# Mutating a nanobody against a PemK/MazF family toxin

An arginine on a loop of the target, a PemK/MazF family toxin, offers a binder both a positive charge and a long aliphatic stem to lean on. Nearby strands carry valine, proline and aromatic side chains mixed with charged ones. All structures and outcomes here are computed, with no affinity measurement behind them.

Target sequence: MRKGEVWVYYDRDSQKLRPAVVVGNKLLETDNDVVIAKLTSHEPRNEYDIKLEKWKEYGLRNESTVRCSKLFTLKEHELRFYVAQIDEEMTEKIKQTITRYILD

Starting nanobody: QVQLQESGGGLVQAGGSLRLSCAASGSNFRYLNFGWYRQAPGKQRELLASISRGGYINYADSVKDRFTISRDNAKNTVYLQINSLKPEDTAVYYCNSWGFDPNLDVDDYWGQGTQVTVSS

Predicted starting complex, target first:
Amino acid sequence: MRKGEVWVYYDRDSQKLRPAVVVGNKLLETDNDVVIAKLTSHEPRNEYDIKLEKWKEYGLRNESTVRCSKLFTLKEHELRFYVAQIDEEMTEKIKQTITRYILD
Amino acid sequence: QVQLQESGGGLVQAGGSLRLSCAASGSNFRYLNFGWYRQAPGKQRELLASISRGGYINYADSVKDRFTISRDNAKNTVYLQINSLKPEDTAVYYCNSWGFDPNLDVDDYWGQGTQVTVSS
């Protein structure tokens, strides 16, 4: 798995399959963890939310928002299947926004 | 409800080619997204390729020069052309499909798989 990949996972809070963006994928010999940022159908609500204009190209239903402040650690096997790769420019923007969120 | 049926697997010598098919029924094919995976015994399921409803295509690095995904909306079928086959390509090959609702909730569907065996 690479940063910027969109995967479907089972969200236990909502008990539904949902898409998410992989933002942390450091491979450790002892850990099979990934960090994801949640996707939502809502418009950006704060400076840490990023709109995905290319949602249709990614196979999503409508305009979608990456919530860079909504970070979760999952086991790698909780990611069920691949959806798309967000382009390199946008992936970099997501990484920088997460970093800013953590440091602010 | 979507049902997926893979076909086109079989025994082939190294260097050969196969065209795998994934026929979809039970829903509007043009609104679905599709992926191909494989799983060898004792290994994790591996993404090979995907094609979105909008035509966006992705390949795994391990296969991107040898495999080609395509879709034919008139035949409700997705294809995976697999060329220059190697013994390490021996696996069960699966297709999957998914669609999103307006809230980004997901329905997904998987086929039963088709065996590909590559002899040296």

Residues are numbered sequentially along each chain, not by an antibody scheme. The starting nanobody engages mainly through CDR3. Its F100 lies among target V8, P19, G59, L60 and V83, its P102 rests on the loop arginine, R61, and its D105 forms salt bridges with target K16 and R18. CDR2 and framework residues cover target Y82. Each design is made from and compared with the baseline, the best sequence so far.

Design 1. W98I + L104D, both in CDR3, is predicted to be severely damaging. In the baseline, W98 lies against target F81 and V83, and L104 against target P19, L39, T40 and S41. The mutant cannot be placed reliably, so its contacts are unknown. Shrinking an aromatic and charging a hydrophobic position could each be costly, and neither mutation is kept.

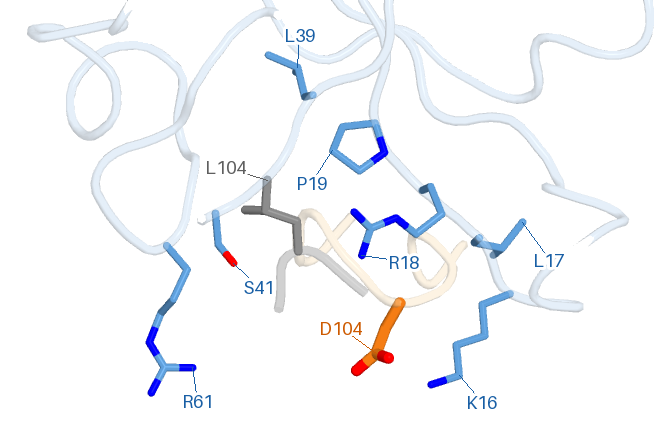
L104D, laid onto the earlier design's pose near target R18, P19, L39 and S41, with the old side chain gray, the new one orange and target residues blue. The close-ups each come from a single predicted structure, whose polar contacts are dashed; some don't hold up in repeat predictions, and the text doesn't count them.

Design 2. The prediction for Y31L + P102Y is advantageous. In CDR3, Y102 keeps the proline's backbone hydrogen bond to target N62 and packs against N62 as well as R61. In CDR1, L31 grazes target R61, where Y31 had no lasting contact. Elsewhere, binder N33 leaves target G59 and binder Y37 loses a hydrogen bond, while CDR2 residues S52, R53 and Y56 gain contacts with target V83, G59 and Y58, respectively. Broader coverage of the loop may help, though the credit cannot be divided. Both mutations enter the baseline.

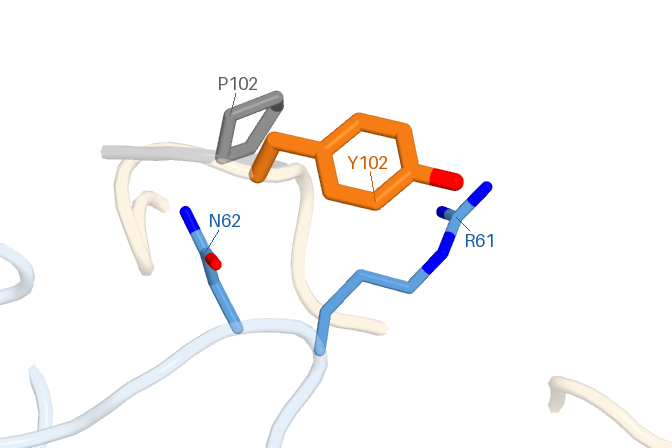
P102Y beside target R61 and N62.

Design 3. Y102D is predicted to be damaging. The aspartate retains the backbone hydrogen bond to target N62 but exchanges packing against R61 for a salt bridge. An exposed ion pair may barely repay the cost of shedding water, so a ring along the arginine seems worth more. Y102 stays.

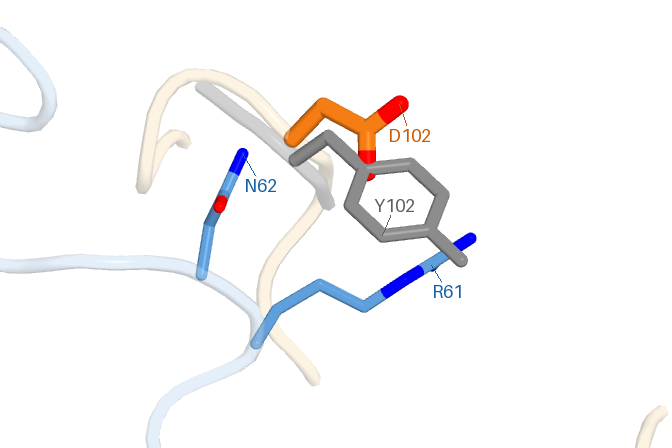
Y102D with target R61 and N62.

Design 4. N103F, in CDR3, is predicted to be tolerated, with no real change. Either residue bonds to target R18 through its own backbone, which probably explains why the side chain matters little. Binder Y56 loses contact with target Y58 at no evident cost. The baseline keeps N103.

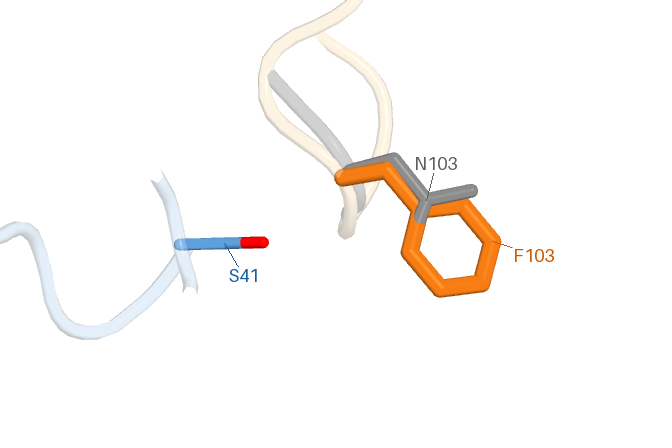
N103F near target S41.

Design 5. The CDR2 pair S50W + G54E comes out as damaging in the prediction. Both positions touch the target only lightly before and after: W50 skims target Y82 and V83, and E54 skims target K56 and G59. Meanwhile, binder S52, R53 and Y56 lose the contacts gained in design 2. The added bulk may displace CDR2 while offering little in return, and the pair is dropped.

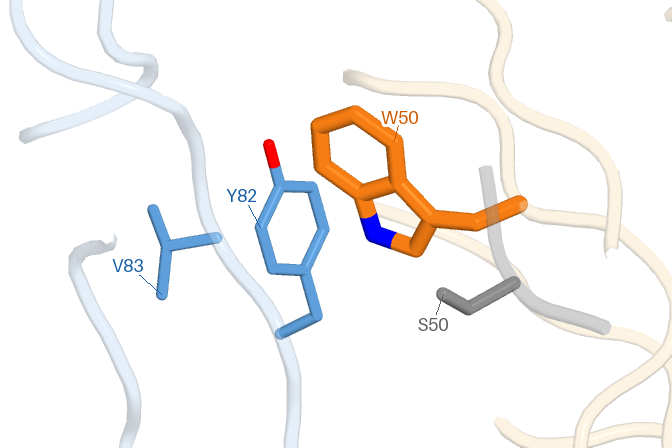
S50W next to target Y82 and V83.

Design 6. N96D + L104Y is predicted to be strongly damaging. Binder position 96 still rests on target F81. L104 had fitted among target P19, T40, S41 and L60, with a backbone hydrogen bond to R18. The tyrosine keeps only P19 and S41 of these, reaching instead to target N62 and S64. Binder F100 and V106 also lose backbone hydrogen bonds, and D108 leaves target F81. An oversized ring may shift CDR3, although the new charge at 96 could contribute. The baseline stands.

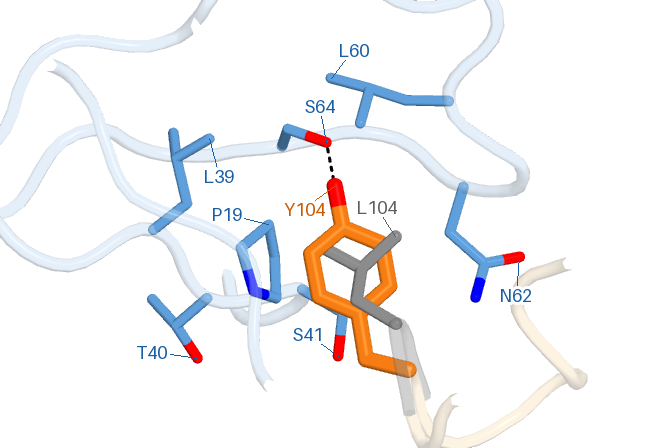
L104Y among target P19, T40, S41, L60, N62 and S64.

Design 7. For F100W alone, the predicted effect is severely damaging. The tryptophan meets the same target residues, V8, P19, L60, R61 and V83, but a hydrogen bond to the backbone of target G59 replaces the bond from its own backbone to R61. Binder D101 picks up a bond to that arginine, while L104 loses its hold on target R18 and L60. The pocket appears sized for phenylalanine, with a larger ring disturbing its neighbours. F100 remains.

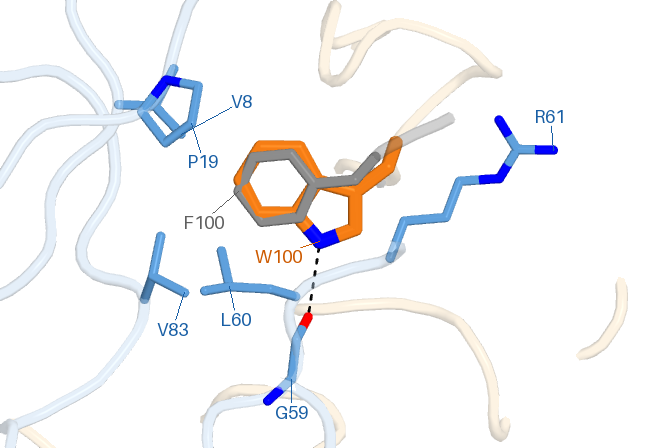
F100W amid target V8, P19, G59, L60, R61 and V83.

Design 8. L104I is predicted to be highly damaging. Of the leucine's packing partners only target P19 remains, and the backbone hydrogen bond to target R18 disappears. Isoleucine has the same volume but branches closer to the backbone, so this site seems to select for shape as well as hydrophobicity. The leucine is retained.

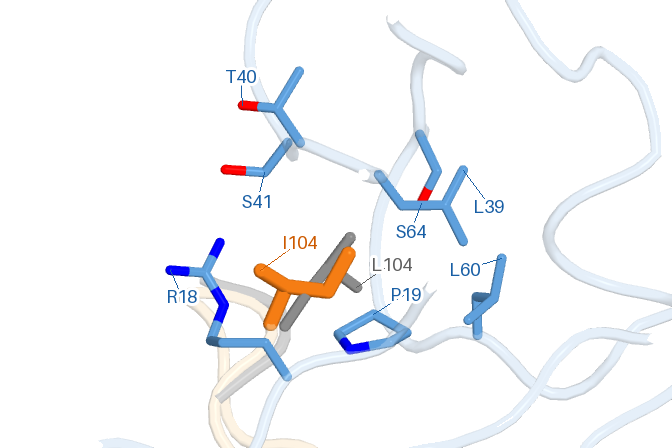
L104I with target R18, P19, T40, S41 and L60.

Design 9. N58K, in CDR2, is predicted to be advantageous. The asparagine only lay against target Y82. The lysine keeps that contact, adds target W7 and forms a salt bridge with target E5. Its methylene chain plausibly suits the two rings while its amine reaches the acid. Unlike in design 3, the ion pair comes on top of existing packing. K58 joins the baseline.

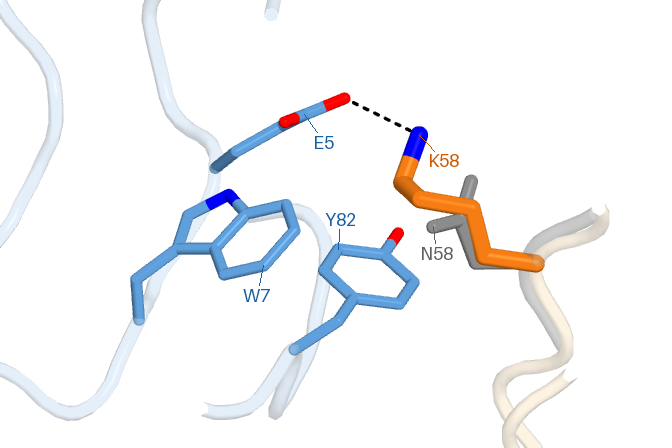
N58K beside target E5, W7 and Y82.

Design 10. Combining S52R + Y102G is strongly damaging in the prediction. R52 keeps the serine's hydrogen bond to the backbone of target V83 and adds one to that of Y58, but G102 hardly reaches target R61 and N62. Binder L31, R53 and Y56 lose contacts with target R61, G59 and Y58, and new framework contacts do not compensate. Removing the ring or crowding CDR2 could each loosen the grip on this stretch. Neither mutation is adopted.

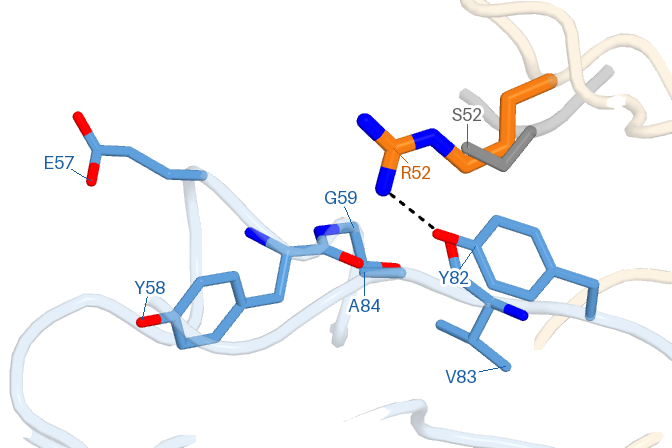
S52R near target Y58, G59, Y82 and V83.

Design 11. G99I, in CDR3, is predicted to be advantageous. The glycine had no stable contact, and the isoleucine merely brushes target R61, which hardly explains the gain. One possibility is that replacing a flexible glycine steadies the backbone between binder W98 and F100. I99 is carried forward.

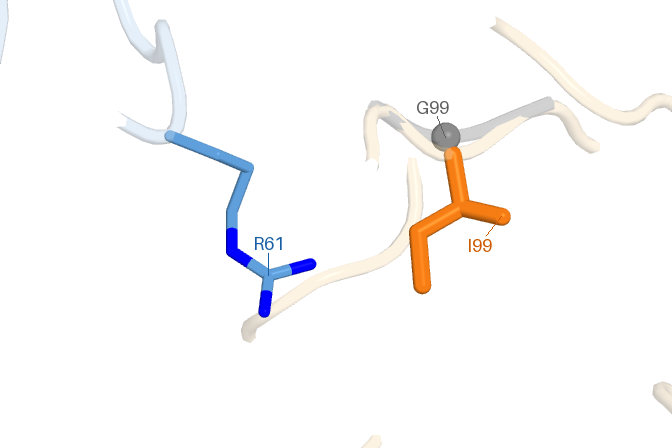
G99I with target R61.

Design 12. Y56F is tolerated, leaving the prediction essentially level. This CDR2 ring still covers target Y58, Y82, A84 and Q85, giving up only V83. The aromatic surface, more than the hydroxyl, appears to do the work. The baseline retains Y56.

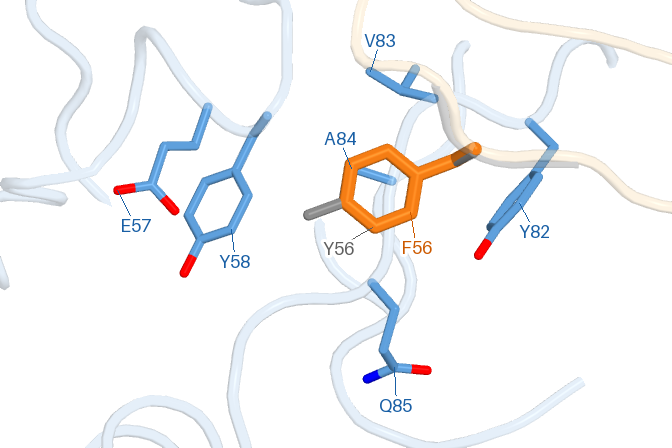
Y56F among target Y58, Y82, V83, A84 and Q85.

Design 13. S52D + Y102R is predicted to be severely damaging. D52 loses the serine's hydrogen bond to the backbone of target V83. R102 still bonds to target N62 but puts a positive charge near target R61, where the ring had packed. Binder L31 and R53 let go of target R61 and G59, although binder N96 and D108 gain contacts. Repulsion and the lost hydrogen bond are both plausible causes, and the pair is discarded.

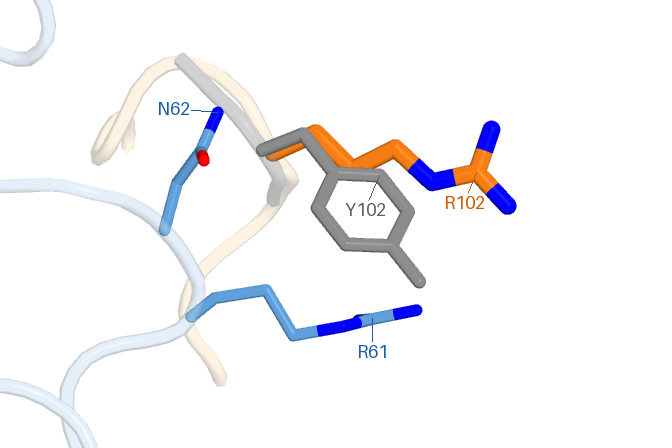
Y102R next to target R61 and N62.

Design 14. The prediction for G54A is neutral: it is tolerated. The glycine lightly touched target E57 and G59, whereas the alanine rests on target Y58. There seems to be room for a methyl group but little reward, so G54 stays.

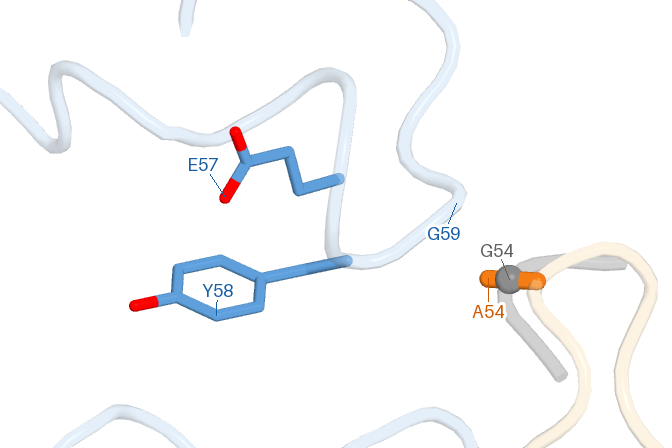
G54A beside target E57, Y58 and G59.

Design 15. I99E is predicted to be tolerated, about equal to the baseline. The faint contact with target R61 vanishes, and no salt bridge replaces it. That such different side chains fare alike fits the idea that design 11 benefits from removing glycine. I99 is kept.

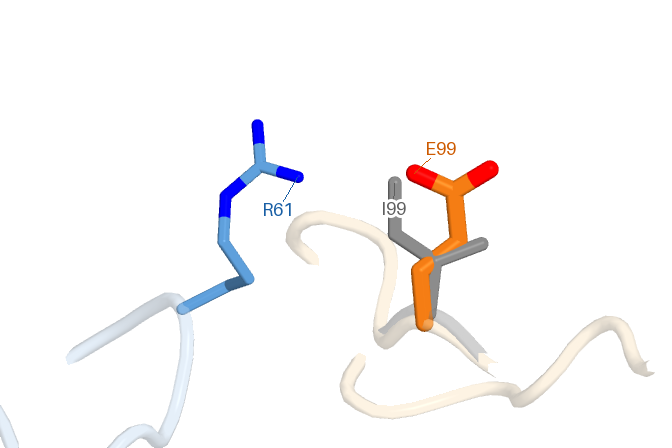
I99E near target R61.

Design 16. D101E, in CDR3, is tolerated, with no appreciable predicted change. Both acids only graze target R61, so the extra methylene appears to add nothing. Binder L104 loses its backbone hydrogen bond to target R18, suggesting that this loss alone does not explain designs 6 to 8. The baseline is unchanged.

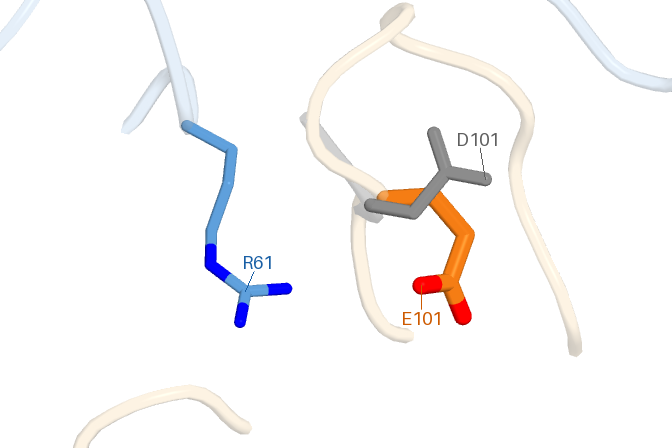
D101E with target R61.

The best overall is design 11, which carries Y31L + N58K + G99I + P102Y. It is predicted to be far better than the starting nanobody, and its interface is modelled with confidence.

Final nanobody: QVQLQESGGGLVQAGGSLRLSCAASGSNFRLLNFGWYRQAPGKQRELLASISRGGYIKYADSVKDRFTISRDNAKNTVYLQINSLKPEDTAVYYCNSWIFDYNLDVDDYWGQGTQVTVSS

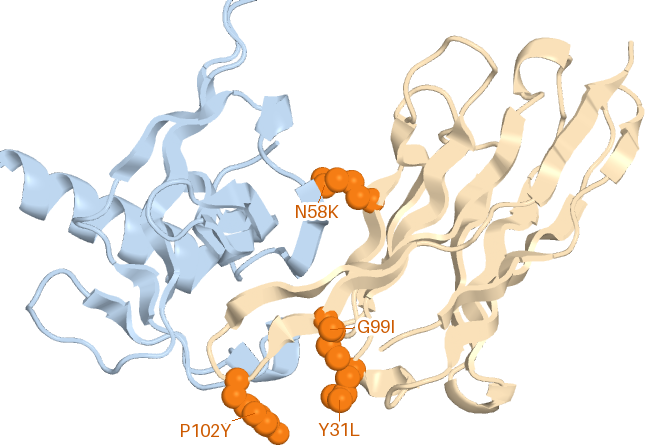
The whole final complex, with the target pale blue, the binder pale orange and side chains that differ from the start as orange spheres.

Against this target, the predictions favor a closely fitted hydrophobic core in CDR3: phenylalanine at 100 and leucine at 104, both against target P19 and L60. Around them, binder W98 covers target V8 and F81, V106 pairs its backbone with target L17, and D105 meets target K16 and R18, though none of these three is tested alone. Beside target R61, tyrosine at 102 is preferred to aspartate, and leucine at 31 accompanies it.

In CDR2, the predictions favor lysine at 58 to reach target E5 across W7 and Y82, an aromatic ring at 56, and probably a small serine at 52 to bond with the backbone of target V83. Binder position 99 does better with a side chain than with glycine, while 101 and 103 show some latitude and 54 accepts alanine. The changes to avoid are enlarging F100, reshaping L104 and removing the ring at 102. Paired mutations also caution against a positive charge facing target R61 and against bulky or charged residues at binder positions 50, 52 and 54.